# Mutating a minibinder against bacterial NADH pyrophosphatase

The surface of bacterial NADH pyrophosphatase covered by this minibinder comprised an exposed strand edge, a hydrophobic patch and neighbouring loops rich in charged side chains. All structures and binding effects described here were computed, not measured.

Target sequence: MGDYIKWIRDRVGSDAIILNFSVACIMNENGEILLQKRSDKEDIWGLPGGAVEIGESIEDAVIREVKEETGLNVEVDYFIGVYSKYFHTYPNGDRSQSICHLFKCSMLNGELLIDNKETFDLKFFDKNNIPKLFIQQHTDMLNDFLQDKRGVFR

Starting binder, 69 residues: QDENTVEVIYDDGSVRALSKDISKIISQLDGATAEEFDEVYDLLEEKGTPEDQLEIFIPYQSMYFMYLK

Here is the predicted structure of the unmutated complex.
Amino acid sequence: MGDYIKWIRDRVGSDAIILNFSVACIMNENGEILLQKRSDKEDIWGLPGGAVEIGESIEDAVIREVKEETGLNVEVDYFIGVYSKYFHTYPNGDRSQSICHLFKCSMLNGELLIDNKETFDLKFFDKNNIPKLFIQQHTDMLNDFLQDKRGVFR
Amino acid sequence: QDENTVEVIYDDGSVRALSKDISKIISQLDGATAEEFDEVYDLLEEKGTPEDQLEIFIPYQSMYFMYLK
């Protein structure tokens, strides 16, 4: 388990930090988008992805996180953009600025894995029937992808 | 006076007030699995925690896998 966030929080406590994430848009043959259900309590979804660990490129991180969260082996097709001005104060008092790096990825192989711990469901959604996403950053990212934008910096 | 709350700021700029007692419980979930978060949510709900406080917990659980994995 990569633990950069734990490592930095052990050293700086709740002070504001900048975190980097890598996130994937993955489509099936019907043009539907893979989303991950992020709560067993609510119909809330997100794009697969996670934190970049020390020693990884942003490409390494998206491939690793997609495998861990979905069971799929993917390759990166292209970079969509970077989304960098999003802020949180979490319920435990931690503060962060989230920088997400968005990629379009293609499925190579693997089978969808639902572990009911990190991933509560995985579904491909029609682009006209996208459910509520858990944060605005993911909503903004998916909207840009669906508009076929590339080279985004926000 | 209420210094008994913590402000939770969402990435869309919205702000919610969370009781410090619940914030402390959430802080003790560092390293917890999603199942452990769910168990704490169910306990808080069973104990009659106000819904507006529980609503803050759900987004935190959702972000947990990106933030605290």

In the starting model, binder Ile9 and Asp11 formed backbone hydrogen bonds with target Thr89 and Phe87. The binder's third helix laid Tyr60, Met63, Met66 and Tyr67 across a surface that included target Phe21, Tyr90, Phe134 and Ile135, while its second helix met the charged loops.

Each mutant was made from the template, meaning the best design so far. All mutated positions belong to the binder.

## Leu26, Ile35 and Phe67

With leucine in place of Ile26, isoleucine in place of Glu35 and phenylalanine in place of Tyr67, predicted affinity decreased greatly relative to the starting template. Ile26 had rested against target Pro91 and Asn92, Tyr67 had hydrogen-bonded to target Arg9 and Asp94, and Glu35 had no stable contact. The mutant could not be placed reliably, leaving the cause unresolved.

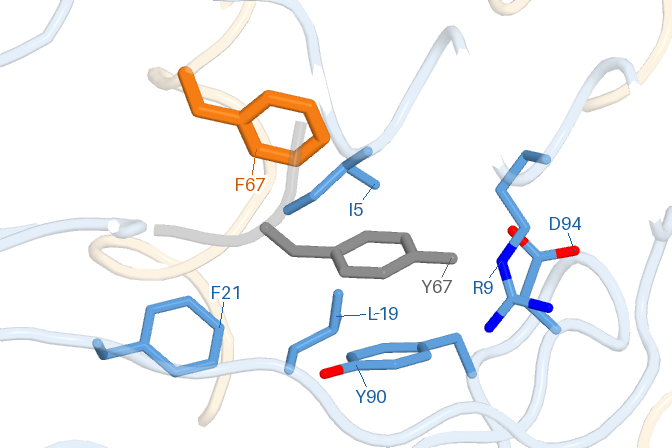
Phenylalanine (orange) in place of Tyr67 (gray), overlaid on the template's pose, with target Arg9, Tyr90 and Asp94 (blue). Here and below, any dashes link polar atoms that lie close in one sampled model; a bond that most other predictions lack is treated as absent in the text.

## Ala27, Asn60 and Arg65

As a result of alanine in place of Ser27, asparagine in place of Tyr60 and arginine in place of Phe65, much predicted affinity was lost. Ser27 was peripheral, but Tyr60 had covered target Tyr90 and Pro91, and Phe65 had met target Lys117 and Glu118. Removing two aromatic rings plausibly cost packing, although no dependable complex emerged to show it.

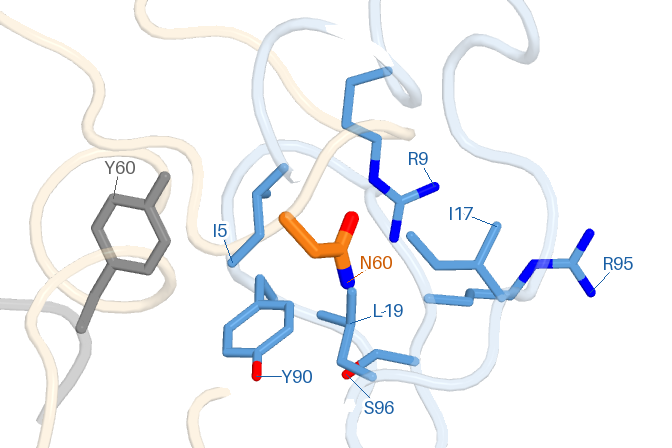
Asparagine in place of Tyr60, overlaid on the template's pose, with target Leu19 and Tyr90.

## Glu11, Val26 and Leu58

Glutamate in place of Asp11, valine in place of Ile26 and leucine in place of Ile58 were tried; modelled binding dropped sharply, and the binder's position became uncertain. Asp11 had hydrogen-bonded to the backbone of target Gln136 and Gln137. Glutamate keeps the charge but adds a methylene group, which may have spoiled that geometry.

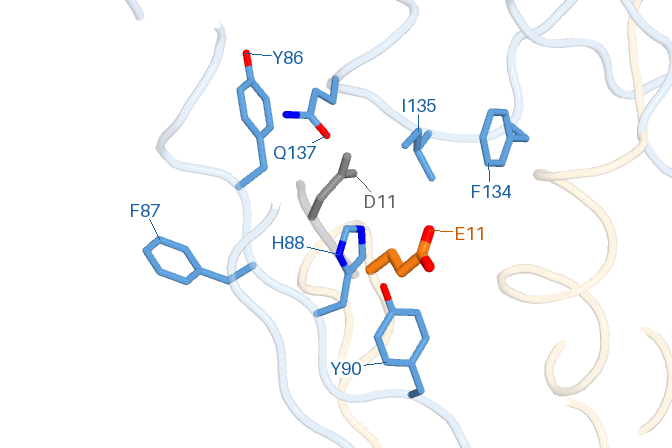
Glutamate in place of Asp11, overlaid on the template's pose, with target His88 and Gln137.

## Glu11, Met61 and Phe63

With glutamate in place of Asp11, methionine in place of Gln61 and phenylalanine in place of Met63, predicted affinity decreased. Gln61 had only grazed the target, whereas Met63 had fitted among target His88, Tyr90, Phe134 and Ile135. A rigid ring might have suited that space poorly, but Glu11 was again present, and there was no trustworthy structure to consult.

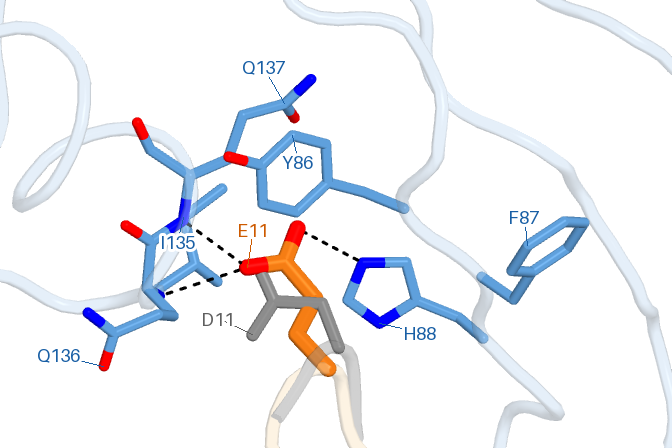
Glutamate in place of Asp11, with target Phe87, Gln136 and Gln137.

## Phe10, Thr62 and Phe67

As a result of phenylalanine in place of Tyr10, threonine in place of Ser62 and phenylalanine in place of Tyr67, computed affinity fell steeply, with no clear binding mode. Tyr10 had made little contact, while Ser62 had hydrogen-bonded to the backbone of target Arg38. Threonine's branching may have strained the helix, though its effect was not separated from the others.

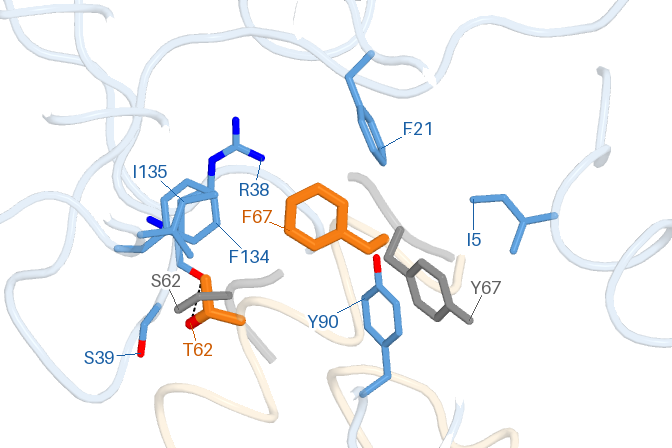
Phenylalanine in place of Tyr67 and threonine in place of Ser62, with target Phe21, Arg38 and Phe134.

## Ile18, Leu58 and Phe67

Isoleucine in place of Leu18, leucine in place of Ile58 and phenylalanine in place of Tyr67 were tried; modelled binding rose, and this mutant became the template. Position 18 still touched target Pro91, and position 58 target Lys41 and Glu42.

Position 67, however, changed partners. Tyrosine had lain against target Ile5, Leu19 and Tyr90 and hydrogen-bonded to target Arg9 and Asp94; phenylalanine instead met target Phe21, Phe134 and Ile135. A ring without a hydroxyl can be buried with no polar partner, which plausibly suited this patch. Binder Lys69 also gained a salt bridge to target Glu118, while binder Met63 and Met66 lost contact with target His88 and Phe21, respectively. Since Leu58 and Phe67 had both appeared in poorer mutants, the combination evidently mattered.

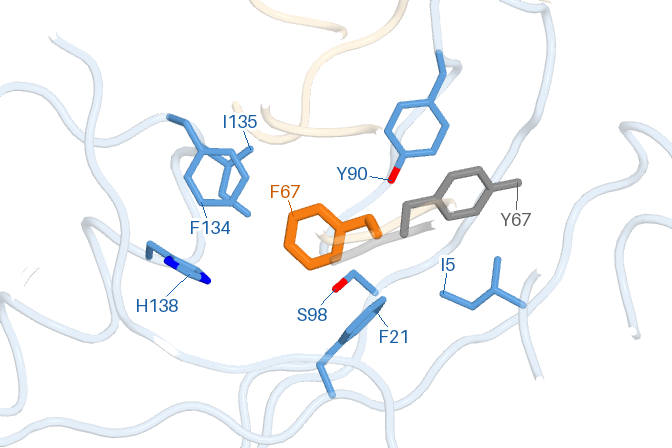
Phenylalanine in place of Tyr67, with target Phe21, Phe134 and Ile135.

## Val22, Lys45 and Asp53

With valine in place of Ile22, lysine in place of Glu45 and aspartate in place of Gln53, predicted affinity decreased relative to the new template. None of these positions consistently touched the target before or after, so the contacts did not explain the loss.

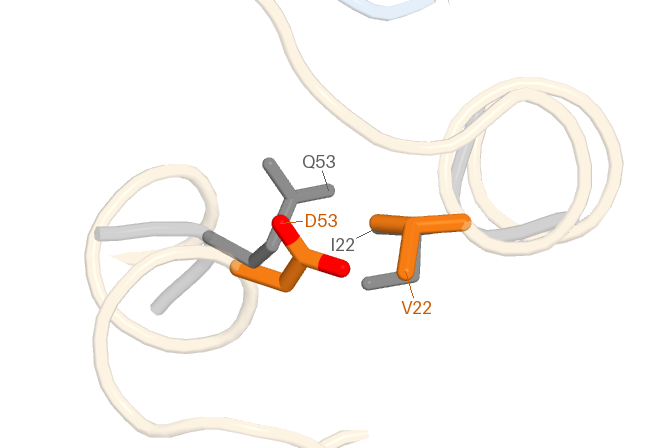
Valine in place of Ile22 and aspartate in place of Gln53, with no target residue near enough to draw.

## Thr9, Trp12 and Asp23

As a result of threonine in place of Ile9, tryptophan in place of Asp12 and aspartate in place of Ser23, much predicted affinity was lost, along with any reliable placement. Ile9 had contacted target Thr89, and Asp12 target Gln136. Ser23 had hydrogen-bonded to the backbone of target Pro91; a charged aspartate cannot donate that bond, which may have contributed.

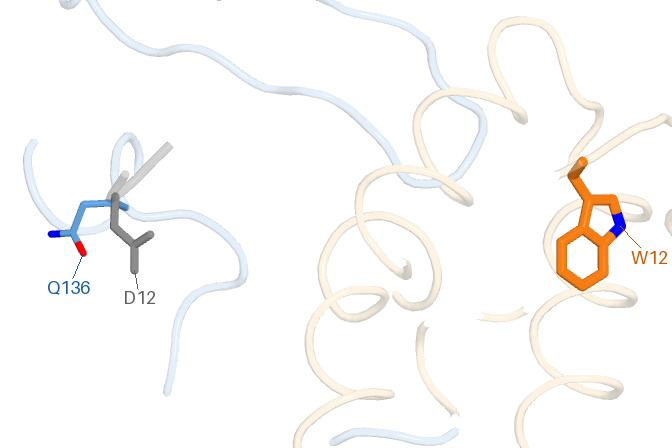
Tryptophan in place of Asp12, overlaid on the template's pose, with target Gln136.

## His38, Tyr62 and Val63

Histidine in place of Asp38, tyrosine in place of Ser62 and valine in place of Met63 were tried; modelled binding held roughly steady, and the template was kept. His38 replaced a like-charge approach to target Asp40 with a hydrogen bond. Tyr62 lost serine's bond to target Arg38 but reached target Ile44, and Val63 still touched target Tyr90. Gains and losses may have cancelled.

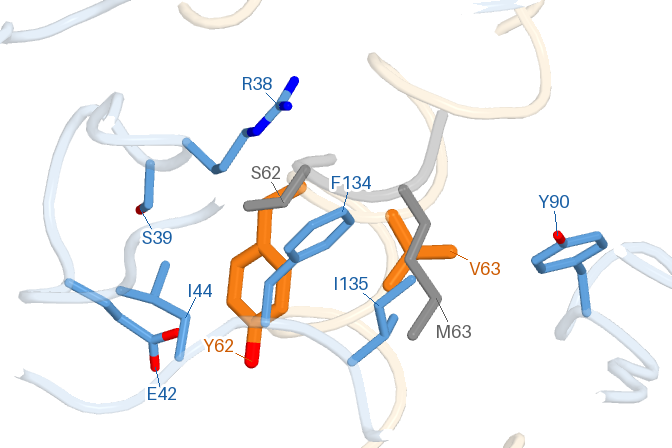
Tyrosine in place of Ser62 and valine in place of Met63, with target Arg38, Ile44 and Tyr90.

## Ala62, Tyr65 and Met67

With alanine in place of Ser62, tyrosine in place of Phe65 and methionine in place of Phe67, predicted affinity decreased greatly, and the complex was poorly defined. Phe65 had only brushed target Lys117. Losing the flat ring against target Phe21 and Phe134 was one possible cause; alanine also lacked the hydroxyl that had engaged target Arg38.

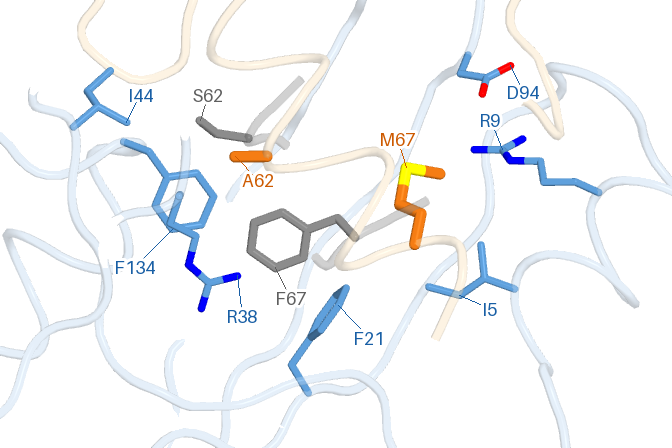
Methionine in place of Phe67 and alanine in place of Ser62, with target Phe21, Arg38 and Phe134.

## Thr9, Leu67 and Met68

As a result of threonine in place of Ile9, leucine in place of Phe67 and methionine in place of Leu68, computed affinity fell heavily. The original side chains had contacted the target at Thr89, the hydrophobic patch and Tyr90, respectively. Leucine may have filled the patch less well than a ring, but the mutant's position was too uncertain to tell.

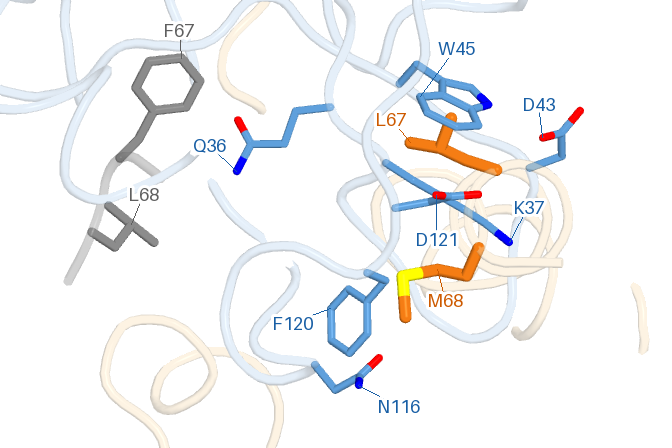
Leucine in place of Phe67 and methionine in place of Leu68, overlaid on the template's pose, with target Trp45 and Phe120.

## Leu27, Leu34 and Val66

Leucine in place of both Ser27 and Ala34 was tried with valine in place of Met66; modelled binding dropped sharply, without a convincing complex. Ser27 had hydrogen-bonded to the backbone of target Asn92, Ala34 had touched target Phe120, and Met66 had reached target Arg38, Gly49 and Phe134. The leucines may have been too bulky, or valine too short.

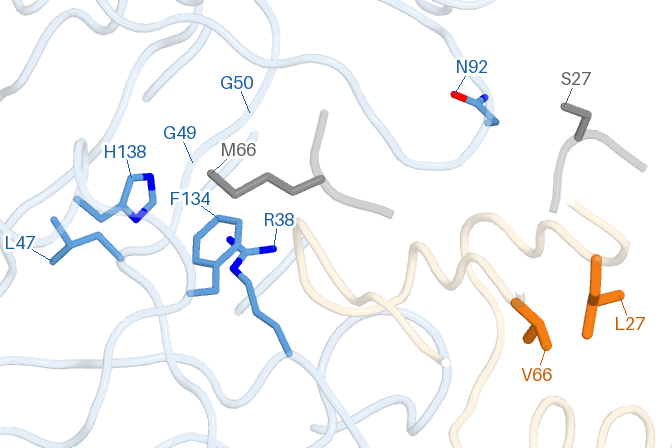
Valine in place of Met66 and leucine in place of Ser27, overlaid on the template's pose, with target Gly49, Asn92 and Phe134.

## Tyr11, Gln66 and Val69

With tyrosine in place of Asp11, glutamine in place of Met66 and valine in place of Lys69, predicted affinity decreased, and the binder sat differently. Position 11 left target Phe87, Gln136 and Gln137 for target Ser39 and Asp40. Gln66 hydrogen-bonded to target Asp94, and position 69 traded its salt bridge for contact with target Phe21. The shift suggested that the replaced residues had helped orient the binder.

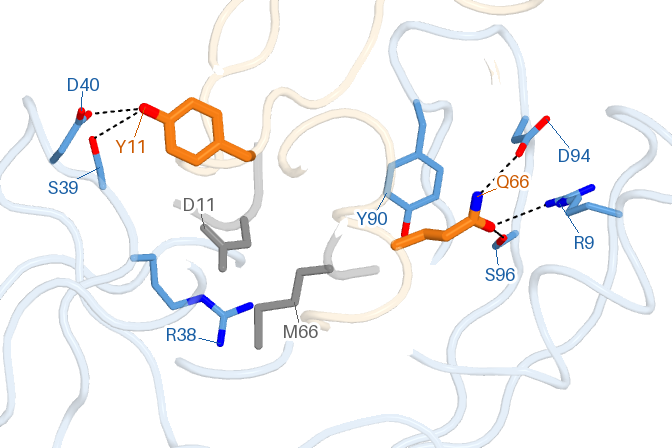
Tyrosine in place of Asp11 and glutamine in place of Met66, with the template overlaid on the new pose beside target Ser39, Asp40 and Asp94.

## Trp41, Val56 and Met65

As a result of tryptophan in place of Tyr41, valine in place of Ile56 and methionine in place of Phe65, much predicted affinity was lost. Tyr41 had leaned on target Lys41, and Ile56 on target Pro91. A larger ring or shorter chain could have disturbed that fit, though no credible arrangement was found to distinguish these possibilities.

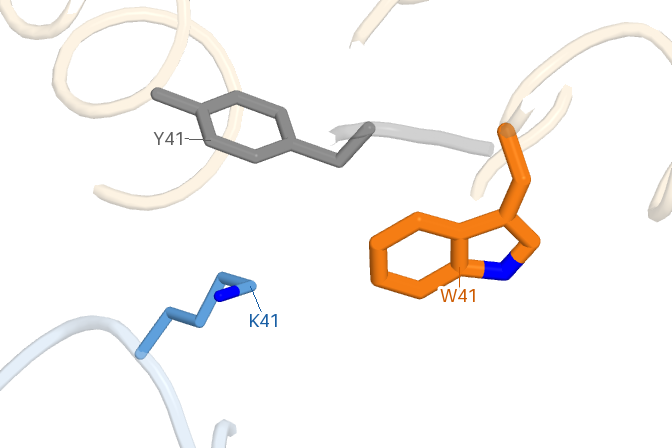
Tryptophan in place of Tyr41, overlaid on the template's pose, with target Lys41.

## His27, His59 and Val67

Histidine in place of both Ser27 and Pro59 was tried with valine in place of Phe67; modelled binding dropped steeply, leaving no settled orientation. Pro59 had scarcely reached target Glu42. Valine was probably too small to span the hydrophobic patch, and His27 may have disrupted the bond to target Asn92.

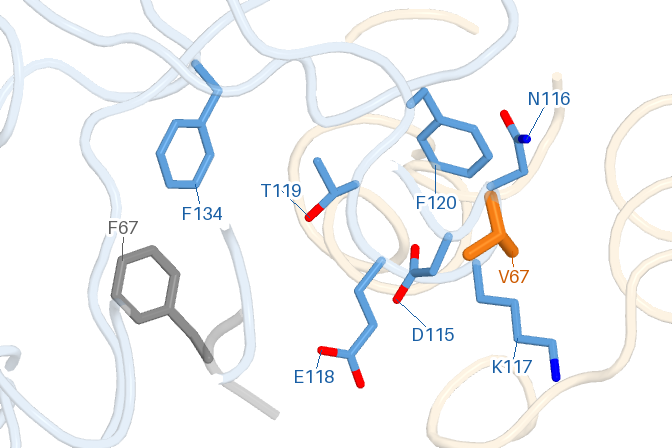
Valine in place of Phe67, overlaid on the template's pose, with target Glu118, Phe120 and Phe134.

## Ala61, Tyr67 and Phe68

With alanine in place of Gln61, tyrosine in place of Phe67 and phenylalanine in place of Leu68, predicted affinity decreased greatly. Gln61 had made only glancing contacts. The restored hydroxyl may have been unwelcome in the hydrophobic patch, or Phe68 may have crowded target Tyr90; the model was too doubtful to decide.

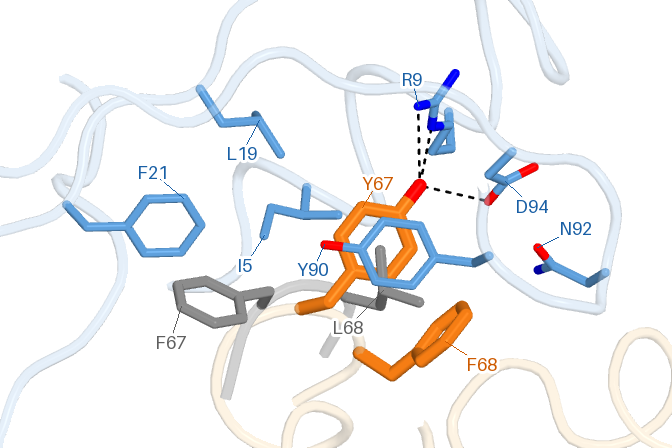
Tyrosine in place of Phe67 and phenylalanine in place of Leu68, with target Phe21, Tyr90 and Asp94.

## Glu21, Asp53 and Gln59

As a result of glutamate in place of Asp21, aspartate in place of Gln53 and glutamine in place of Pro59, much predicted affinity was gained, and this mutant became the template. None of the new side chains made lasting contact with the target. Elsewhere, binder Thr33 met target Lys117, and binder Ala34 formed a backbone hydrogen bond with that lysine and touched target Glu118. Binder Asp38 escaped the like charge of target Asp40, while binder Ser62 lost its packing against target Arg38.

The benefit was therefore probably indirect. Proline lacks the amide hydrogen used in helical bonding, so its removal may have let the third helix and its neighbours settle differently, but no mutant isolated that change.

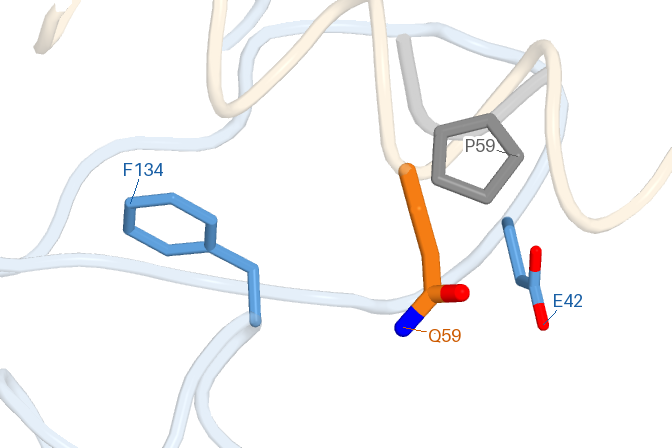
Glutamine in place of Pro59, with target Glu42 and Phe134.

## The final design and what the target favored

This last mutant was the best overall, with predicted binding far above that of the start and a confidently modelled interface. It carried Ile18, Glu21, Asp53, Leu58, Gln59 and Phe67.

Final sequence: QDENTVEVIYDDGSVRAISKEISKIISQLDGATAEEFDEVYDLLEEKGTPEDDLEIFLQYQSMYFMFLK

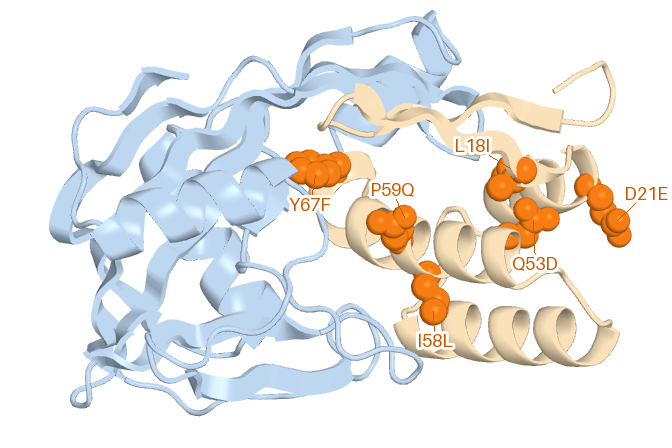
The final complex, with the target pale blue, the binder pale orange and side chains that differ from the start as orange spheres.

Because mutations always came in threes, preferences at single positions remained inferences. Along the target's strand edge, the predictions favored backbone pairing through binder Ile9 and Asp11, with the short aspartate also engaging the backbone of target Gln136 and Gln137. Around target Pro91, they favored aliphatic side chains at binder positions 8, 18, 26 and 56, a small hydrogen-bond donor at 23 and tyrosine at 60.

At the charged loops, the best model placed a small binder residue, Ala34, against target Lys117, and paired binder Asp42 and Lys69 with target Lys41 and Glu118. At the hydrophobic patch around target Phe21, Phe134 and Ile135, the predictions favored a long, flexible methionine at binder position 66 and phenylalanine at 67. Binder positions 38, 62 and 63 tolerated one joint replacement.

The predictions disfavored combinations that enlarged binder Asp11, put a charge at 23, replaced Met66, or removed the aromatic ring at 60 or 67.